# Nanobody swaps against a YciI family protein

The target is a YciI family protein from Bacteroidota.

Target sequence: MKEFMLLIRTQGDHLAELSPEQQQQHLKKVMTYMGGLMQSGKLNSAQPLDMEGVIISGAAGKLKDGPFNETKEVIAGYFLVQANSLEEAIQIAKENPVFEDGTGARIEVRPIKVMEGING

Starting nanobody, numbered sequentially: EVQLVESGGGLVQTGGSLRLSCTASGSISGFYLMGWYRQVPGTQYELVAGITISGITVYEDSVKGRFTISRDNAKNTLYLQMNSLKPEDTGMYYCAGFSRHMGRSSWGQGTQVTVSS

Computed backbone of the complex, before any changes:
Amino acid sequence: MKEFMLLIRTQGDHLAELSPEQQQQHLKKVMTYMGGLMQSGKLNSAQPLDMEGVIISGAAGKLKDGPFNETKEVIAGYFLVQANSLEEAIQIAKENPVFEDGTGARIEVRPIKVMEGING
Amino acid sequence: EVQLVESGGGLVQTGGSLRLSCTASGSISGFYLMGWYRQVPGTQYELVAGITISGITVYEDSVKGRFTISRDNAKNTLYLQMNSLKPEDTGMYYCAGFSRHMGRSSWGQGTQVTVSS
């Protein structure tokens, strides 16, 4: 199996606009999704990310920091999954509950690059 | 590396109660999310109840009001109190912990709960 990064992109803090009951329903869906992946050996890692952050840019000796939320789209979290192909990883991503809440979410699916002698 | 072992399952009549325990081989404070799942053979795993490290709880609709999840970080134990049991609650119950440092999440071996008519 290969590893794939699923980057969960949302319009702002999509959870903050939900009622407490809606947040609980979202958590149930996420736990069901994670449990299924974990039980089948397909979940390597998953973390939610805070809304706060900084972008560091420029070149050595001229680095600067700035806001990362200029467009209001943020990475709300990630899943690192195991799949046999990109096609399978895409199906795993399509099942993510972030799409069920009408949040305008996007999931970026990226294969993990294998570099000989580093992570291969 | 943290191993989870479930206990407290058994045979009980409809309307009865059971308390499941999930004892960890190490600290559960590293799990930002823990839960109880169940499976009837030949079916998908169903989330029964979940709890965050801060104590926020969620329940499957069919068990809400009858089941209570709790965690005791000092004893490294997760609990599921199951009251007013129904035949539909029959299944193998699994404890899961989702680690902040992914690669150490855990899934137990399960404990059988059987509810007779």

All structures and effects on binding here are computed, not measured.

## Leucine 33 to isoleucine, tyrosine 59 to lysine, arginine 100 to methionine

The starting nanobody is the first template, the design against which mutants are compared. Its Leu33 (CDR1) rests on target Leu27 and Met31, while the backbones of Tyr59 (CDR2) and Arg100 (CDR3) hydrogen-bond to target Lys28 and Gln47, respectively.

Predicted affinity is about unchanged, and the template stays. Ile33 keeps only Met31, Lys59 grazes Lys28, and Met100 lies against Gln47. Both hydrogen bonds disappear, as does one from binder Tyr45 to target Gln39, so these bonds seem dispensable.

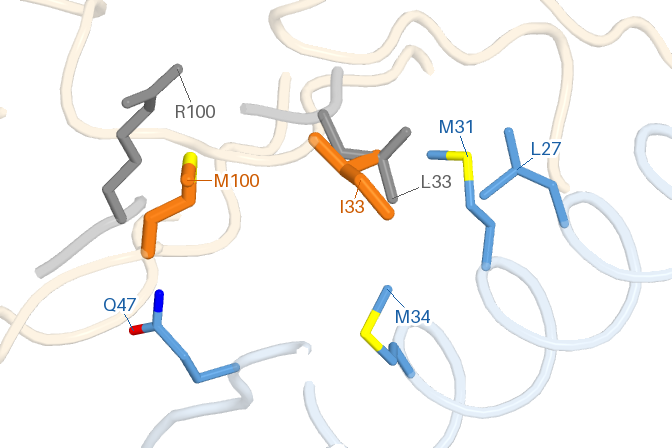
Leucine 33 to isoleucine and arginine 100 to methionine, with old side chains gray, new ones orange, and target Leu27, Met31, Met34 and Gln47 blue. Throughout, dashed lines are the polar contacts of just the one model drawn; the text counts only contacts that most of the models share.

## Leucine 33 to proline, tyrosine 59 to asparagine, glycine 103 to glutamate

Alongside the same Leu33 and Tyr59 contacts, this mutant alters Gly103, which skims target Asn44 from CDR3.

It is predicted to bind worse and is dropped. Pro33 touches only target Met31, Asn59 retains the backbone bond to target Lys28, and Glu103 finds no lasting partner. Adding proline or removing glycine may strain a loop, but neither swap is isolated.

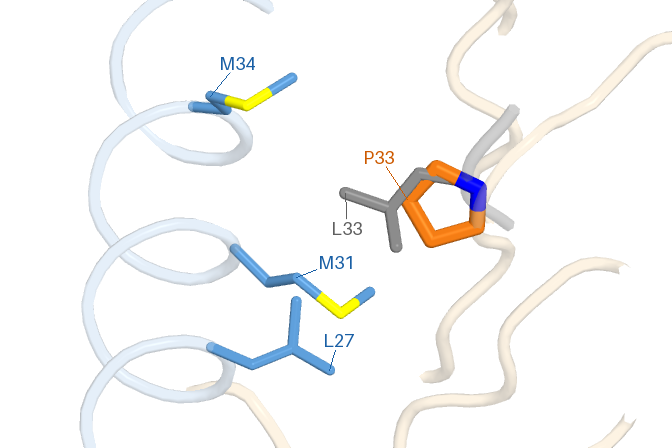
Leucine 33 to proline, with target Leu27, Met31 and Met34.

## Tyrosine 32 to leucine, valine 58 to tryptophan, glycine 97 to phenylalanine

Binder Tyr32 hydrogen-bonds to the backbone of target Ala46. Val58 (CDR2) sits against target Gln24, Leu27 and Lys28, and Gly97 brushes target Met38.

Predicted affinity falls, so the template stands. Leu32, lacking a hydroxyl, meets target Pro48 instead. Trp58 loses Gln24, and Phe97 makes no consistent contact. The salt bridge from binder Asp61 to target Lys28 also breaks, perhaps because the nearby tryptophan needs too much room.

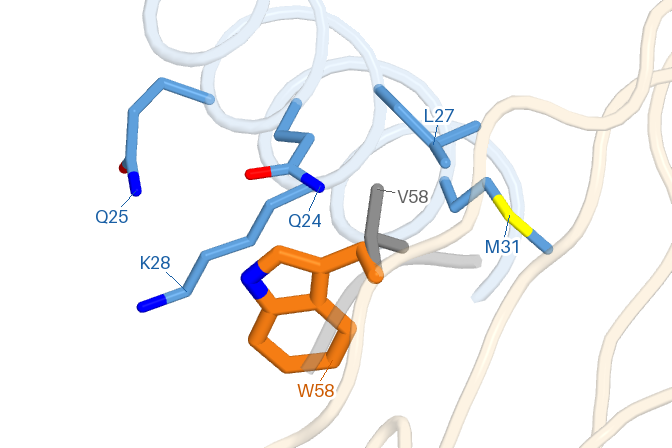
Valine 58 to tryptophan, with target Gln24, Leu27, Lys28 and Met31.

## Glycine 50 to glutamate

Binder Gly50, in CDR2, makes only glancing contact with target Met31.

By the model, this mutant is far less likely to bind, and it is discarded. No reliable bound arrangement emerges. The glycine probably leaves room for the target's helix, whereas glutamate puts bulk and charge beside a nonpolar methionine.

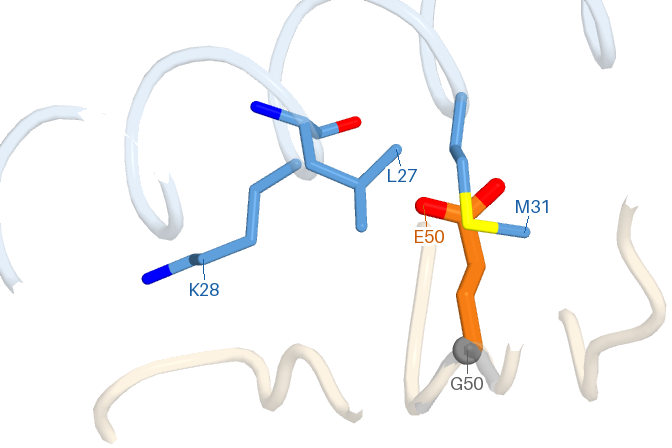
Glycine 50 to glutamate, overlaid on the template's pose, with target Leu27, Lys28 and Met31.

## Valine 58 to glutamine

This swap replaces only the valine that touches target Gln24, Leu27 and Lys28.

The mutant is predicted to bind worse and is not kept. Gln58 retains Leu27 and Lys28 but loses Gln24, and binder Tyr45 loses its bond to target Gln39. A longer, polar side chain may fit poorly this close to the helix.

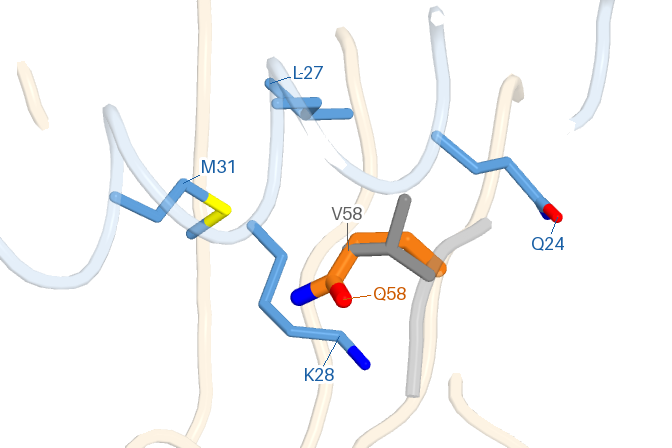
Valine 58 to glutamine, with target Gln24, Leu27, Lys28 and Met31.

## Glycine 35 to serine

The binder's Gly35, in CDR1, lies just within reach of target Met31.

Predicted affinity holds steady, leaving the template in place. Ser35 touches Met31 just as lightly, so a small side chain apparently fits. Binder Gly103 gains a backbone bond with target Ala46, while binder Tyr45 loses its bond to target Gln39.

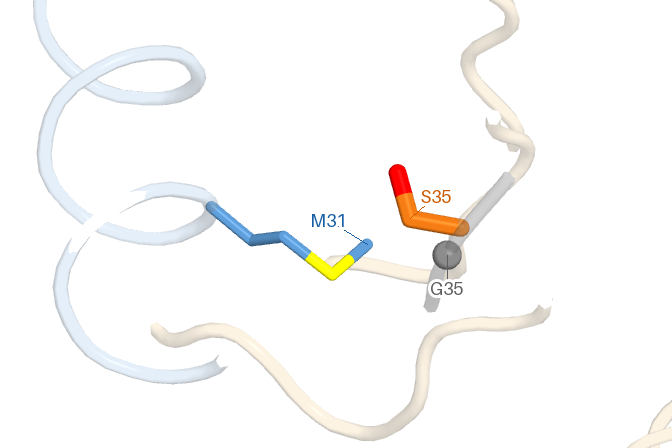
Glycine 35 to serine, with target Met31.

## Leucine 33 to phenylalanine, threonine 52 to tyrosine, arginine 100 to histidine

In the template, Leu33 covers target Leu27 and Met31, Thr52 (CDR2) grazes target Leu27, and the Arg100 backbone bonds to target Gln47.

This combination is less likely to bind, by the model, and is set aside. Tyr52 leans on Leu27, but Phe33 keeps only Met31 and His100 hardly reaches Gln47. Binder Leu47 also loses Met31, and binder Val58 loses target Gln24 and Leu27. The two aromatic rings may displace the helix, though the blame cannot be divided.

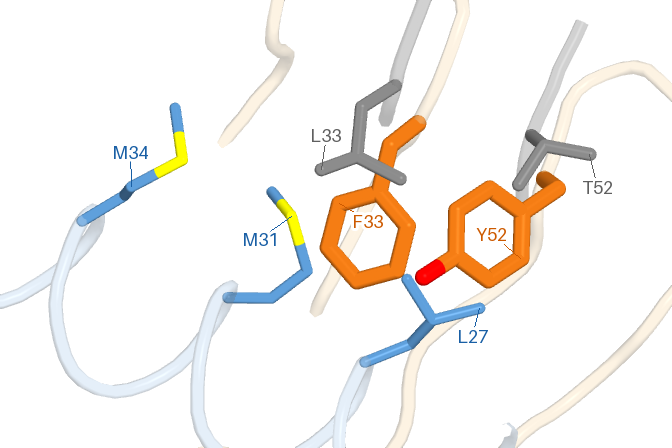
Leucine 33 to phenylalanine and threonine 52 to tyrosine, with target Leu27, Met31 and Met34.

## Glycine 50 to arginine, valine 58 to isoleucine, glycine 103 to glutamine

The two glycines lightly touch target Met31 and Asn44, respectively, and Val58 meets target Gln24, Leu27 and Lys28.

Predicted affinity falls sharply, and the model cannot place the binder with confidence. The template stays. Arg50 is the main suspect, since glutamate alone had the same effect there. That would point to size more than the sign of the charge, but the other swaps may contribute.

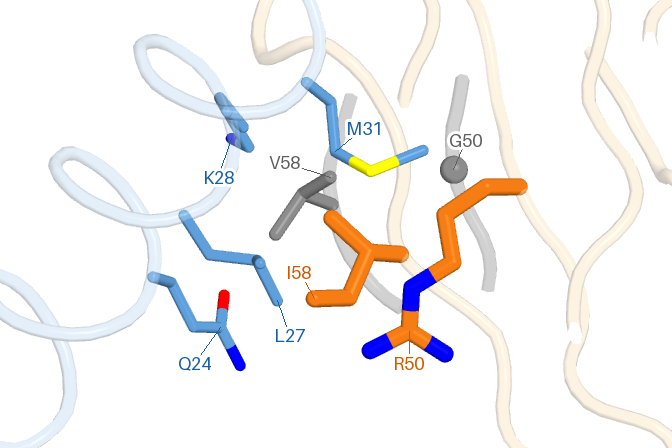
Valine 58 to isoleucine and glycine 50 to arginine, with target Gln24, Leu27, Lys28 and Met31.

## Leucine 33 to serine, glycine 35 to lysine, tyrosine 59 to asparagine

Binder Leu33 and Gly35 both face target Met31, with Leu33 also reaching target Leu27. The Tyr59 backbone bonds to target Lys28.

The mutant is predicted to bind far worse, yields no dependable complex, and is dropped. Ser33 probably strips nonpolar cover from Met31, and Lys35 may be too long for a space that accepts serine. Their effects cannot be separated from that of Asn59.

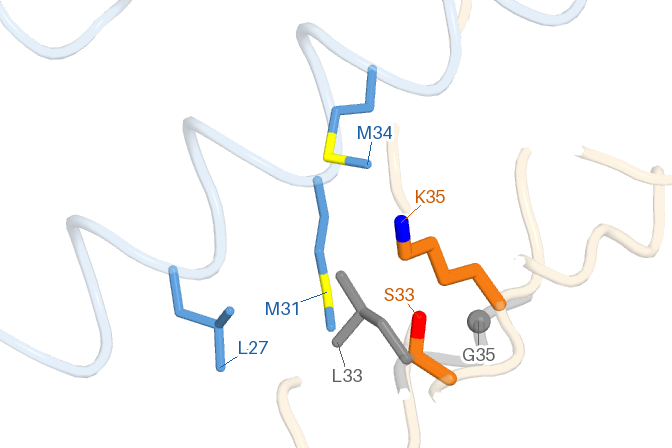
Leucine 33 to serine and glycine 35 to lysine, with target Leu27, Met31 and Met34.

## Valine 58 to alanine

This swap removes two methyl groups from the side chain facing target Gln24, Leu27 and Lys28.

Predicted affinity rises, and the mutant becomes the template. Ala58 still touches Leu27 and Lys28. Binder Thr52 settles against Leu27, and binder Gly103 gains a backbone bond with target Ala46. A smaller residue plausibly lets the helix sit closer, consistent with the poorer predictions for every mutant carrying a larger one. The Gln24 contact and the bond from binder Tyr45 to target Gln39 vanish here too, so their loss is unlikely to explain the glutamine result.

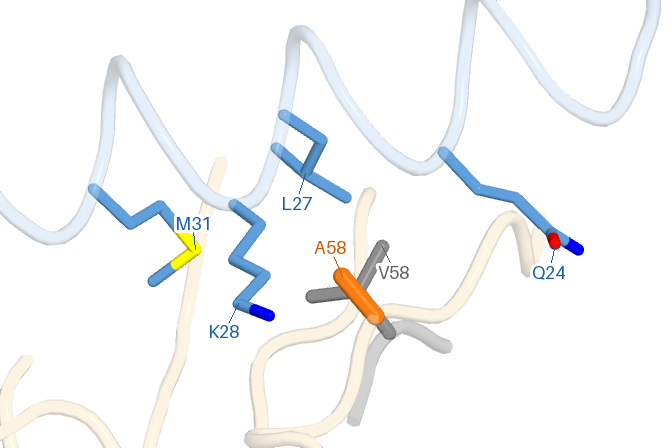
Valine 58 to alanine, with target Gln24, Leu27, Lys28 and Met31.

## Leucine 33 to phenylalanine

In the Ala58 template, Leu33 contacts target Leu27, Met31 and Met34.

By the model, the mutant is less likely to bind, so leucine stays. Phe33 keeps these partners and adds target Val30, while binder Tyr32 loses target Gln47. The contacts do not clearly explain the decline, though a rigid ring may fit less well than an aliphatic chain.

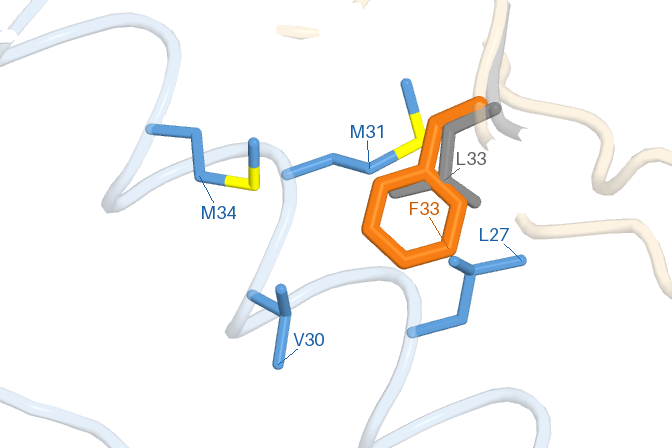
Leucine 33 to phenylalanine, with target Leu27, Val30, Met31 and Met34.

## Threonine 57 to isoleucine

Binder Thr57, in CDR2, now only skims target Gln24 and Leu27.

The mutant is predicted to bind about as well and is not adopted. Ile57 remains peripheral, which may explain why removing the hydroxyl matters little. Binder Ile56 gains target Gln23, while binder Leu33 loses Leu27.

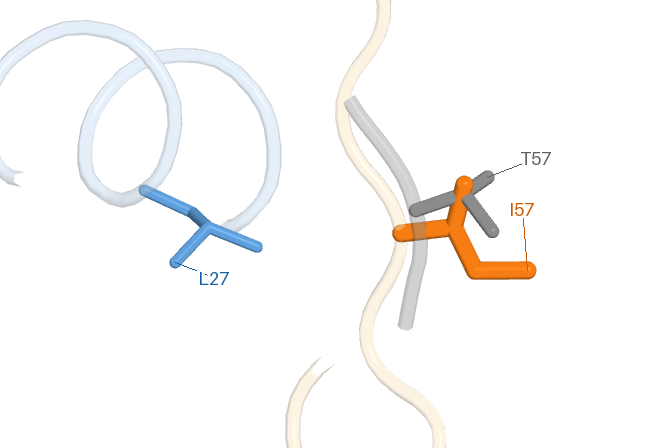
Threonine 57 to isoleucine, with target Leu27.

## Methionine 102 to phenylalanine

The backbone of binder Met102, in CDR3, hydrogen-bonds to target Tyr78.

Predicted affinity scarcely moves, and the template is retained. Phe102 spreads over target Leu43, Asn44, Ser45 and Ala46, and forms a backbone bond with Asn44. Losing the Tyr78 bond and the contact between binder Ser105 and target Met38 may offset these additions.

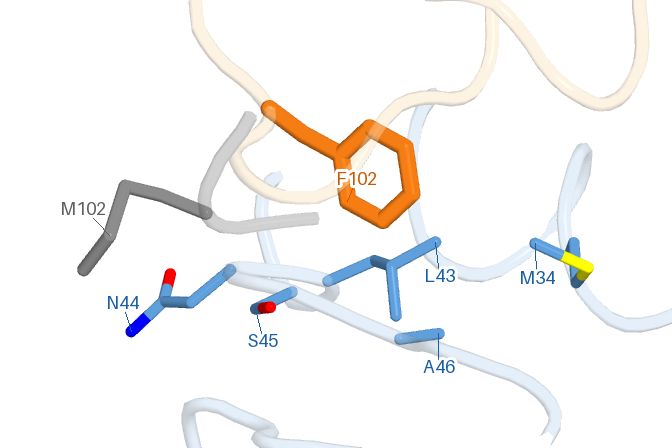
Methionine 102 to phenylalanine, with the template overlaid on the new pose beside target Met34, Leu43, Asn44, Ser45 and Ala46.

## Leucine 33 to phenylalanine, threonine 57 to isoleucine, arginine 104 to lysine

Leu33 lies on target Leu27, Met31 and Met34. Thr57 grazes target Gln24 and Leu27, and Arg104 (CDR3) brushes target Asn44 and Ser45.

Together the swaps are predicted to bind worse, and none is kept. Phe33 loses Leu27, Ile57 stays marginal, and Lys104 has no stable partner. Binder Tyr32 loses its bond to target Ala46. Phe33 is the likeliest cause, since alone it lowers predicted affinity and Ile57 does not.

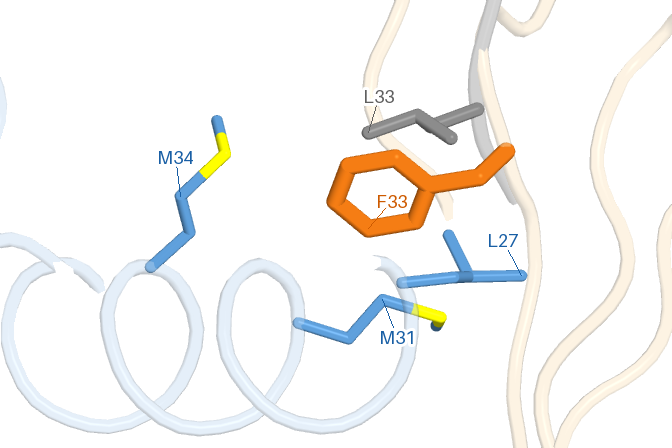
Leucine 33 to phenylalanine, with target Leu27, Met31 and Met34.

## Histidine 101 to threonine

Binder His101, in CDR3, makes faint contact with target Gln47.

By the model, binding is about as likely as before, so the template stands. Thr101 has no persistent contact with the target, suggesting that the histidine contributes little.

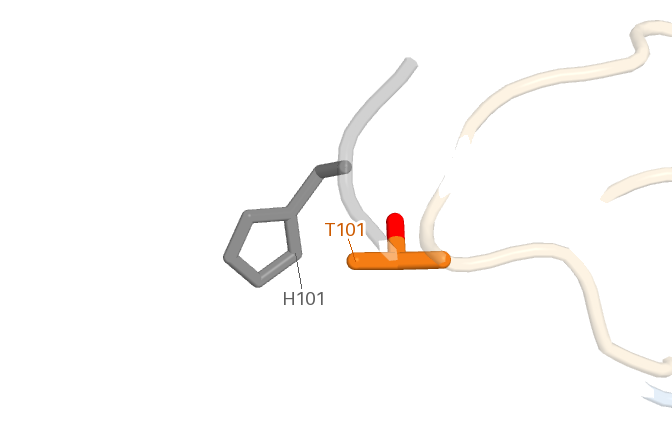
Histidine 101 to threonine, with the template overlaid on the new pose and no target residue close enough to draw.

## Threonine 57 to phenylalanine

Here an aromatic ring replaces the threonine on the fringe of target Gln24 and Leu27.

Predicted affinity stays level, and the swap is not carried forward. Phe57 touches the same residues just as lightly. As with isoleucine, the side chain probably points mostly away from the interface.

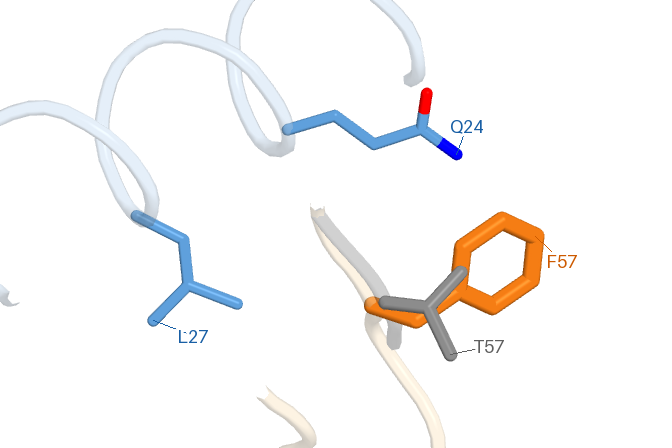
Threonine 57 to phenylalanine, with target Gln24 and Leu27.

## Phenylalanine 98 to leucine, methionine 102 to threonine, serine 105 to methionine

In CDR3, Phe98 rests against target Met34, Met38 and Leu43. The Met102 backbone bonds to target Tyr78, and Ser105 touches target Met38.

The mutant is predicted to bind better and becomes the template. Leu98 keeps only Met34, Thr102 skims target Ser45 and Gln47, and Met105 spans Met34 and Met38. Binder Ile56 gains target Gln23 and Gln24, while binder Tyr32 and Leu33 lose target Ala46 and Leu27, respectively. The smaller leucine may free space for a flexible methionine to cover the nonpolar patch, but no swap can be credited alone.

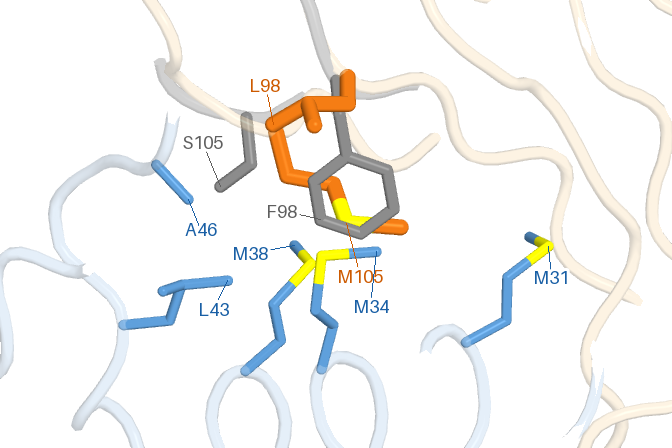
Phenylalanine 98 to leucine and serine 105 to methionine, with target Met31, Met34, Met38, Leu43 and Ala46.

## What the predictions favor

The best design overall carries Ala58, Leu98, Thr102 and Met105. It is predicted to bind far better than the starting nanobody, and its interface is modelled with confidence.

Final sequence: EVQLVESGGGLVQTGGSLRLSCTASGSISGFYLMGWYRQVPGTQYELVAGITISGITAYEDSVKGRFTISRDNAKNTLYLQMNSLKPEDTGMYYCAGLSRHTGRMSWGQGTQVTVSS

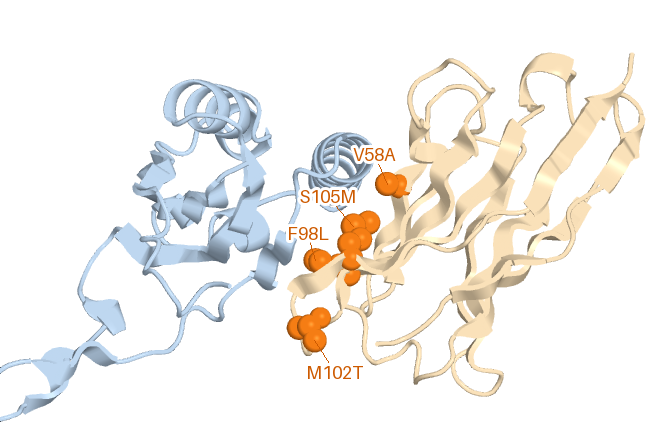
The final complex, with the target pale blue, the binder pale orange and side chains that differ from the start as orange spheres.

The predictions favor close nonpolar cover of the target's helical face. Target Met31 is met by binder Leu33, Tyr37 and Leu47, target Leu27 by binder Thr52 and Ala58, and target Met34 and Met38 by binder Leu98, Met105 and Trp107 between them. Polar contacts complete the site: binder Asp61 pairs with target Lys28, and binder Tyr37 hydrogen-bonds to the Met31 backbone. The backbones of binder Tyr45, Arg100 and Gly103 bond to target Gln39, Gln47 and Ala46, respectively.

On the binder, the model prefers glycine at 50, alanine at 58, a small residue at 35 and an aliphatic one at 33, with leucine at 98 and methionine at 105 favored as a set with threonine at 102. Positions 57 and 101 tolerate the swaps tried. The changes to avoid are long, charged side chains beside target Met31, extra bulk at 58 and phenylalanine at 33, even when it adds a contact.